# Interface edits in an antibody Fv designed against the Hse1 VHS domain

The target was the VHS domain of class E vacuolar protein-sorting machinery protein Hse1 from *Aspergillus clavatus*.

Target sequence: ATDENLTSENWEYILDVCDKVAAEESGAKDAVAAMIKRLAHRNANVQLYTLELANALAQNCGPKIHRELASRSFTDALLRLANDRNTHQQVKSKILERMHDWTRMFSSNPDFGIMEQAYMKLKTQNPNLQ

Starting Fv, numbered sequentially along each chain: VH: QVQLQESGPGLVKPSETLSLTCTVSGFYMFYMFLHWVRQAPGKGLEWLGVIFGAGEGQYNTPFTSRLTISVDTSKNQFSLKLSSVTAADTAVYYCAREVFMPLEHWGQGTLVTVSS VL: EIVLTQSPDFQSVTPKEKVTITCRASQSESKRRHWYQQKPDQSPKLLIKHDDDLESGIPSRFSGSGSGTDFTLTINSLEAEDAATYYCQQRSKGHDTFGQGTKLEIK

All structures and binding outcomes described here were predicted by computation, and none was measured experimentally.

## Step 1. Light R91H

Light R91, in CDR-L3, only grazed target L15. Replacing it with histidine reduced predicted binding, and the starting design remained the parent. The variant could not be placed reliably on the target, and so marginal an original contact did not explain the loss.

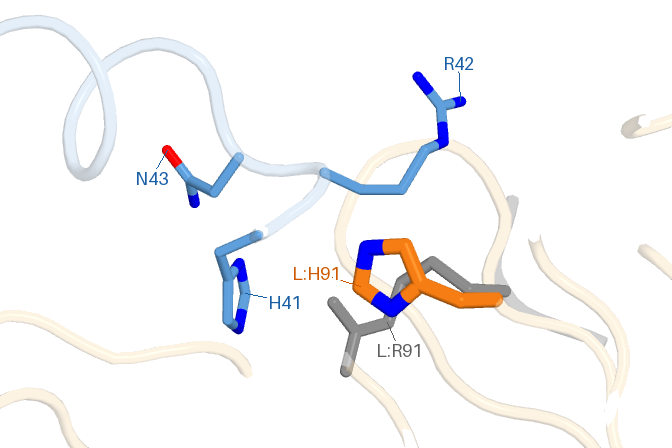
Light R91H near target H41, R42 and N43, with the parent laid onto the new pose (old side chain gray, new orange, target residues blue). Dashes in these pictures mark polar contacts in a single prediction; the description keeps to bonds found in a majority of the models.

## Step 2. Heavy F52Y/E56Y/E98T

In CDR-H2, heavy F52 lay against target W11 and I14, and heavy E56 against S8 and W11. Heavy E98, in CDR-H3, brushed target L15 and N60. Predicted binding was essentially unchanged, and the edits were not kept. With the new pose uncertain, neutral edits could not be distinguished from opposing ones.

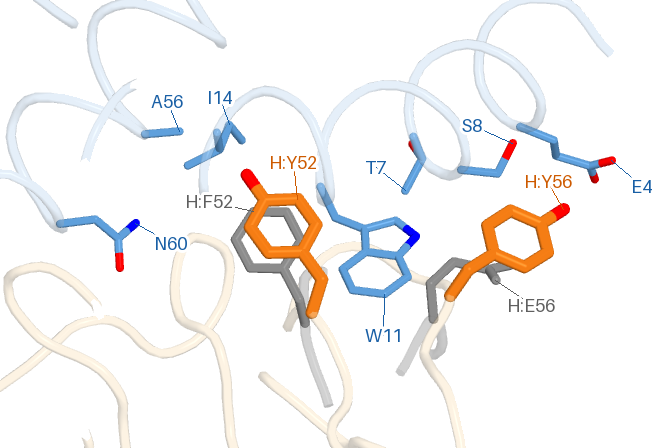
Heavy F52Y/E56Y with target residues including S8, W11, I14 and N60.

## Step 3. Heavy M101N

Heavy M101, in CDR-H3, rested against target D19. Asparagine reduced predicted binding, so the parent was retained. No dependable pose emerged, but the shorter, polar side chain may have given up packing that nothing in this background replaced.

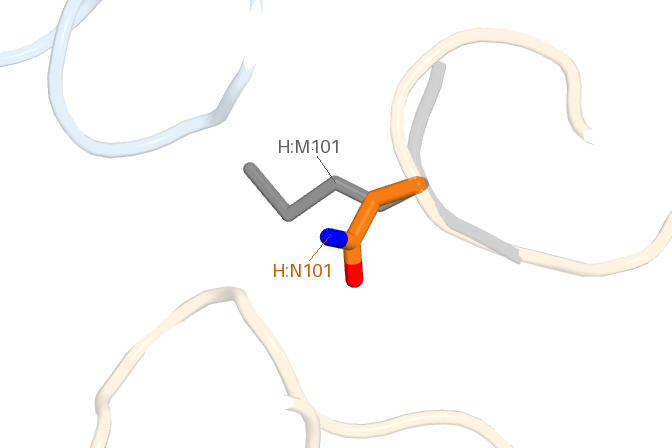
Heavy M101N, with the parent laid onto the new pose and no target residues drawn.

## Step 4. Light K31T

Light K31, in CDR-L1, contacted target A22 and A23. Predicted binding was reduced, and the edit was dropped. The new contacts were unresolved, although threonine was possibly too short to reach these helical alanines.

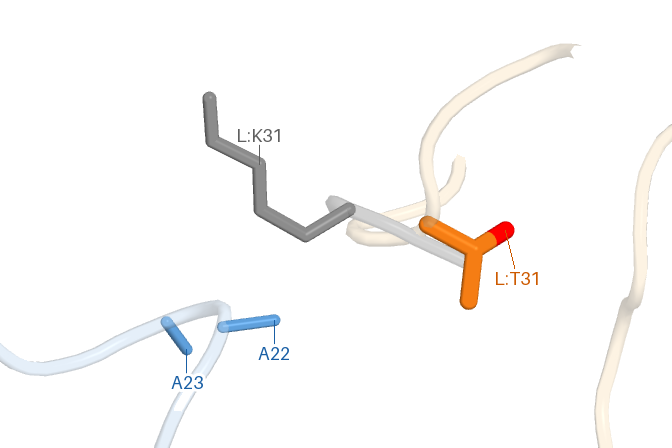
Light K31T beside target A22 and A23.

## Step 5. Heavy F30V/E56N and light R91M

Heavy F30, in CDR-H1, touched target D3, heavy E56 met S8 and W11, and light R91 skimmed L15. Together the edits reduced predicted binding and were discarded. The pose was uncertain. Loss of the aromatic ring or of either charge could have contributed.

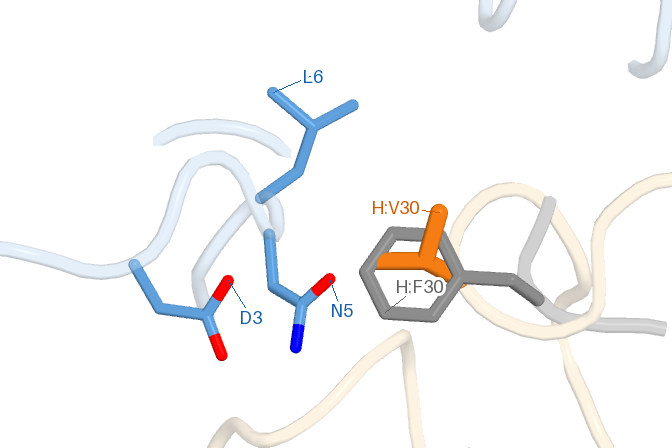
Heavy F30V with target D3, N5 and L6.

## Step 6. Heavy Q58N/M101N and light R33F

Heavy Q58, in CDR-H2, made slight contact with target W11, and heavy M101 lay on D19. Light R33, in CDR-L1, had no consistent partner on the target. The result was reduced predicted binding, leaving the parent in place. No reliable pose was obtained. Heavy M101N may have contributed, given its effect alone in step 3.

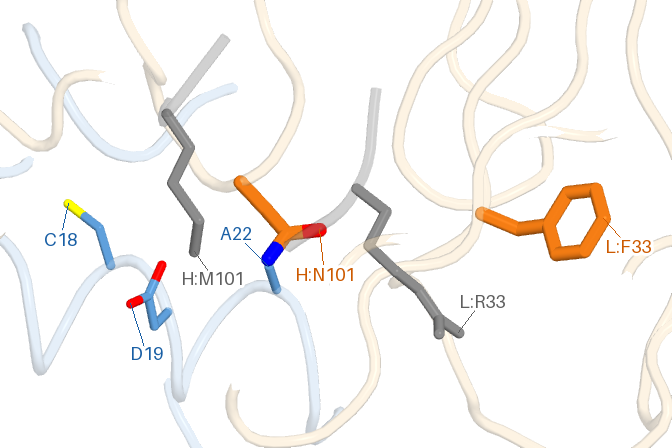
Heavy M101N and light R33F with target C18, D19 and A22.

## Step 7. Heavy V50T/F52L/G57P

Within CDR-H2, heavy V50 made no lasting target contact, F52 covered target W11 and I14, and heavy G57 just reached W11. Predicted binding was reduced, and none of the edits was retained. The complex was poorly defined. Leucine may have weakened the aromatic packing, or proline may have strained a loop that relied on glycine's flexibility.

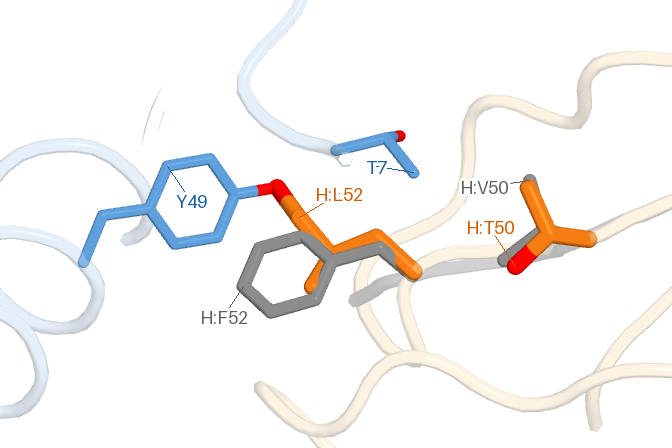
Heavy V50T/F52L near target T7 and Y49, with the parent laid onto the new pose.

## Step 8. Heavy F33K

Heavy F33, in CDR-H1, sat among target W11, I14, L15 and N60. Lysine reduced predicted binding, so phenylalanine stayed. Although the variant had no trustworthy pose, a likely cause was the cost of placing a charge against this largely hydrophobic patch.

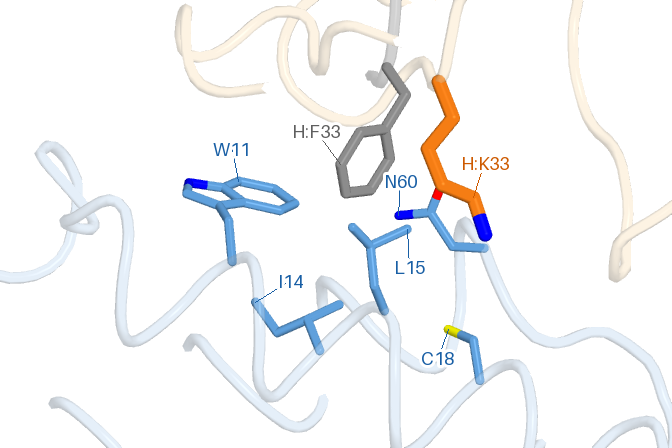
Heavy F33K with target W11, I14, L15, C18 and N60.

## Step 9. Heavy E56N/Q58N/M101N

Heavy E56 contacted target S8 and W11, heavy Q58 grazed W11, and heavy M101 leaned on D19. This combination improved predicted binding and became the parent.

Heavy N56 kept both neighbors and added a hydrogen bond to target S8, while heavy N58 settled against W11. Heavy N101 only brushed target N60, and light K31 lost its contact with A22. The short, neutral amides may have fitted better around W11. However, each edit had already appeared in a variant with reduced predicted binding, so the benefit seemed to depend on the accompanying residues.

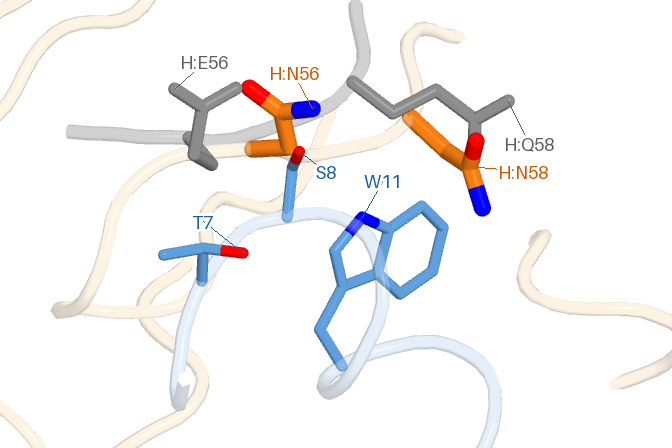
Heavy E56N/Q58N with target T7, S8 and W11.

## Step 10. Heavy Y28S/E98A/F100Q

In the new parent, neither heavy Y28 (CDR-H1) nor heavy E98 touched the target consistently, while heavy F100 (CDR-H3) lay over target C61 and G62. Predicted binding improved greatly, and all three edits were carried forward.

Heavy Q100 preserved that packing and formed a backbone-to-backbone hydrogen bond with target N60, and heavy R97 bonded to the backbone of Q59. Both bonds had also been present in the starting design. Heavy N101 now contacted target L15 and hydrogen-bonded to its backbone, whereas heavy M32 lost contact with Q59. Removing bulk and a negative charge may have let CDR-H3 seat more closely, although no single edit could be credited.

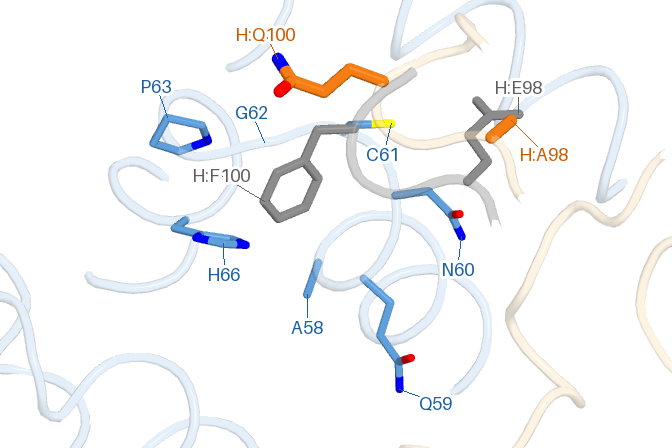
Heavy E98A/F100Q with target residues including Q59, N60, C61 and G62.

## Step 11. Heavy V99L

Heavy V99, in CDR-H3, made only glancing contact with target N60. With leucine, predicted binding improved, and this variant became the parent. Heavy L99 packed against target N60. Longer reach may have helped, as may removing valine's branch next to the backbone.

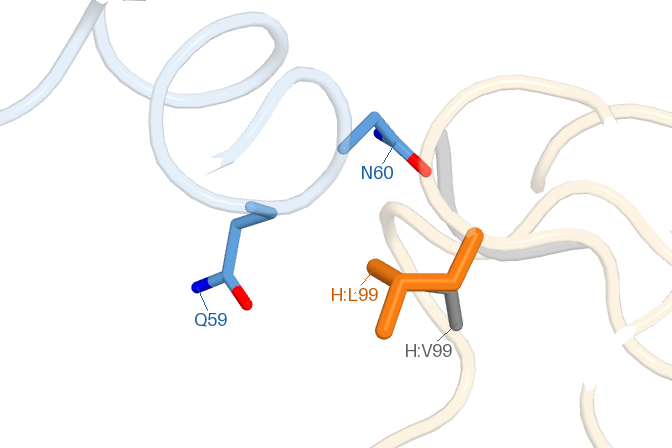
Heavy V99L beside target Q59 and N60.

## Step 12. Heavy Y31N/F33I and light R91S

Heavy Y31, in CDR-H1, lay along target N55, A56 and Q59, hydrogen-bonding to R98 and, through its backbone, to N60. Heavy F33 covered target W11, I14, L15 and N60. Light R91 by now packed against target L15 and formed salt bridges with D16 and D19. The edits reduced predicted binding and were not adopted.

Heavy N31 touched target W11 and A56 and bonded to Q59 and N60, but lost N55 and R98. Heavy I33 retained only W11 and N60, and light S91 scarcely reached D19. Heavy F52 shifted from target I14 to L15, heavy N58 left W11, and light K31 regained A22. The smaller side chains probably covered the helices less well, though their separate effects were not resolved.

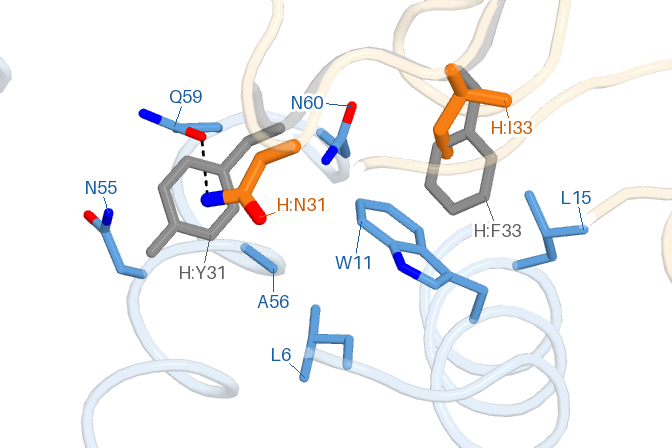
Heavy Y31N/F33I with target residues including W11, L15, N55, Q59 and N60.

## Step 13. Light R91H

The edit from step 1 recurred, with light R91 now engaging target L15, D16 and D19. Predicted binding was about the same, and the parent kept arginine. Light H91 hydrogen-bonded to target D19, heavy F30 and F52 gained contact with T7, and heavy N101 stopped packing against L15. The new contacts may have offset the lost salt bridges, and the contrast with step 1 suggested that tolerance depended on the surrounding interface.

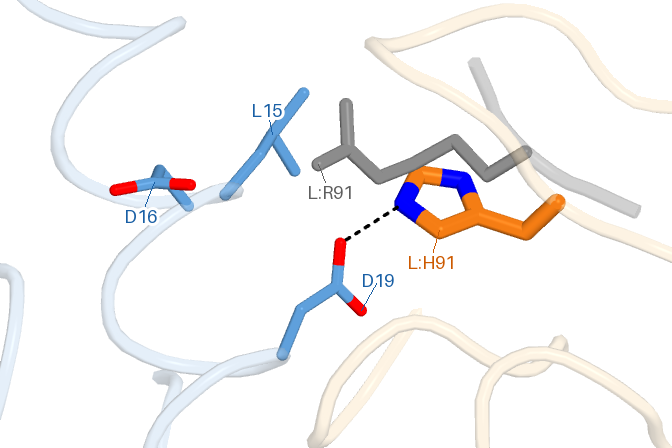
Light R91H with target L15, D16 and D19.

## Step 14. Heavy L99N

Heavy L99 rested on target N60. Asparagine left predicted binding effectively unchanged and was not carried forward. Heavy N99 only skimmed target Q59 and N60, while heavy N56 gained packing against W11. Leucine's contact therefore seemed dispensable. Both leucine and asparagine branch farther from the backbone than valine, which may have suited the loop.

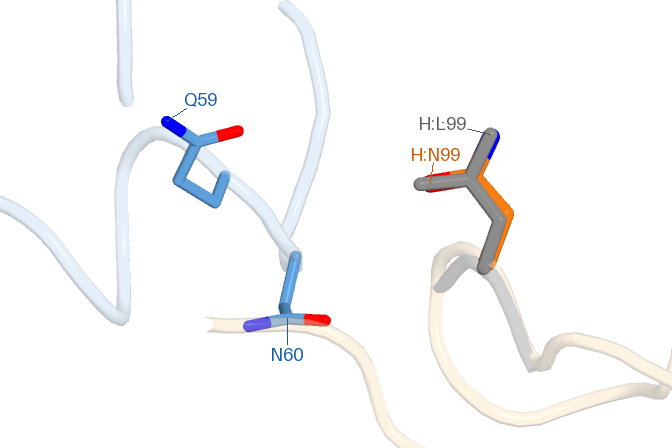
Heavy L99N beside target Q59 and N60.

## Step 15. Heavy N56Q/N58Y and light R32K

Heavy N56 hydrogen-bonded through its backbone to target W11, which heavy N58 also contacted. Light R32, in CDR-L1, lay against target D19 and formed a salt bridge with it. Predicted binding was reduced, and the parent stood.

Heavy Q56 bonded instead to target S8 and the backbone of E9, and heavy Y58 stayed on W11. Light K32 still touched target D19 but paired with D16, while light R91 lost its salt bridges and heavy L99 its packing on N60. The backbones of light K93 and G94 gained bonds to target E12, and heavy M32 regained Q59. Disrupted charge pairing or a poorer fit around W11 may have outweighed these gains.

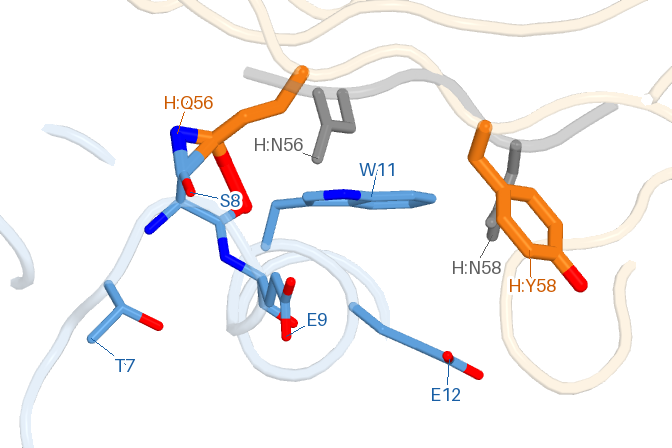
Heavy N56Q/N58Y with target T7, S8, E9, W11 and E12.

## Final design and target preferences

The best design came from step 11 and carried heavy Y28S/E56N/Q58N/E98A/V99L/F100Q/M101N with an unaltered light chain. Its predicted binding was greatly improved over the start, and its interface was modelled with confidence.

Final Fv: VH: QVQLQESGPGLVKPSETLSLTCTVSGFSMFYMFLHWVRQAPGKGLEWLGVIFGAGNGNYNTPFTSRLTISVDTSKNQFSLKLSSVTAADTAVYYCARALQNPLEHWGQGTLVTVSS VL: EIVLTQSPDFQSVTPKEKVTITCRASQSESKRRHWYQQKPDQSPKLLIKHDDDLESGIPSRFSGSGSGTDFTLTINSLEAEDAATYYCQQRSKGHDTFGQGTKLEIK

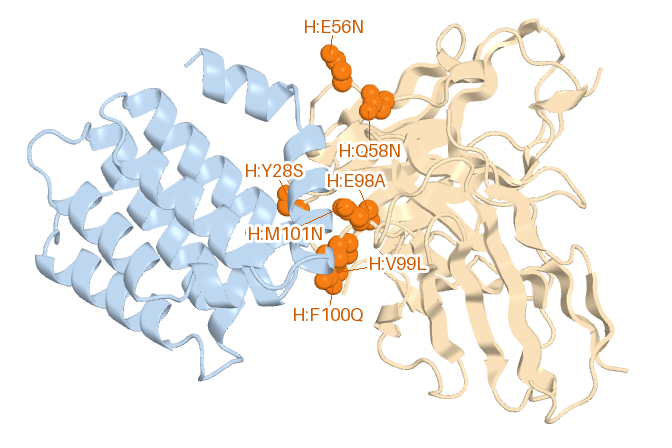
The final complex, with the target pale blue, the binder pale orange and side chains that differ from the start as orange spheres.

The predictions favored aromatic residues at heavy 33 and 52 over the hydrophobic patch of target W11, I14 and L15, flanked by short amides at heavy 56 and 58. They also favored keeping heavy Y31 along target N55, A56 and Q59. In CDR-H3, heavy A98, Q100 and N101 together suited an interface built on hydrogen bonds to the target backbone at L15, Q59 and N60, with either leucine or asparagine at heavy 99. On the light chain, R32 and R91 complemented the acidic patch of target D16 and D19, although histidine was tolerated at light 91 in the final background.

The predictions disfavored lysine at heavy 33 and threonine at light 31. Less certainly, because the edits came in groups, they also argued against shrinking the CDR-H1 aromatics, combining heavy F52L with a CDR-H2 proline, and enlarging heavy 56 and 58 alongside light R32K.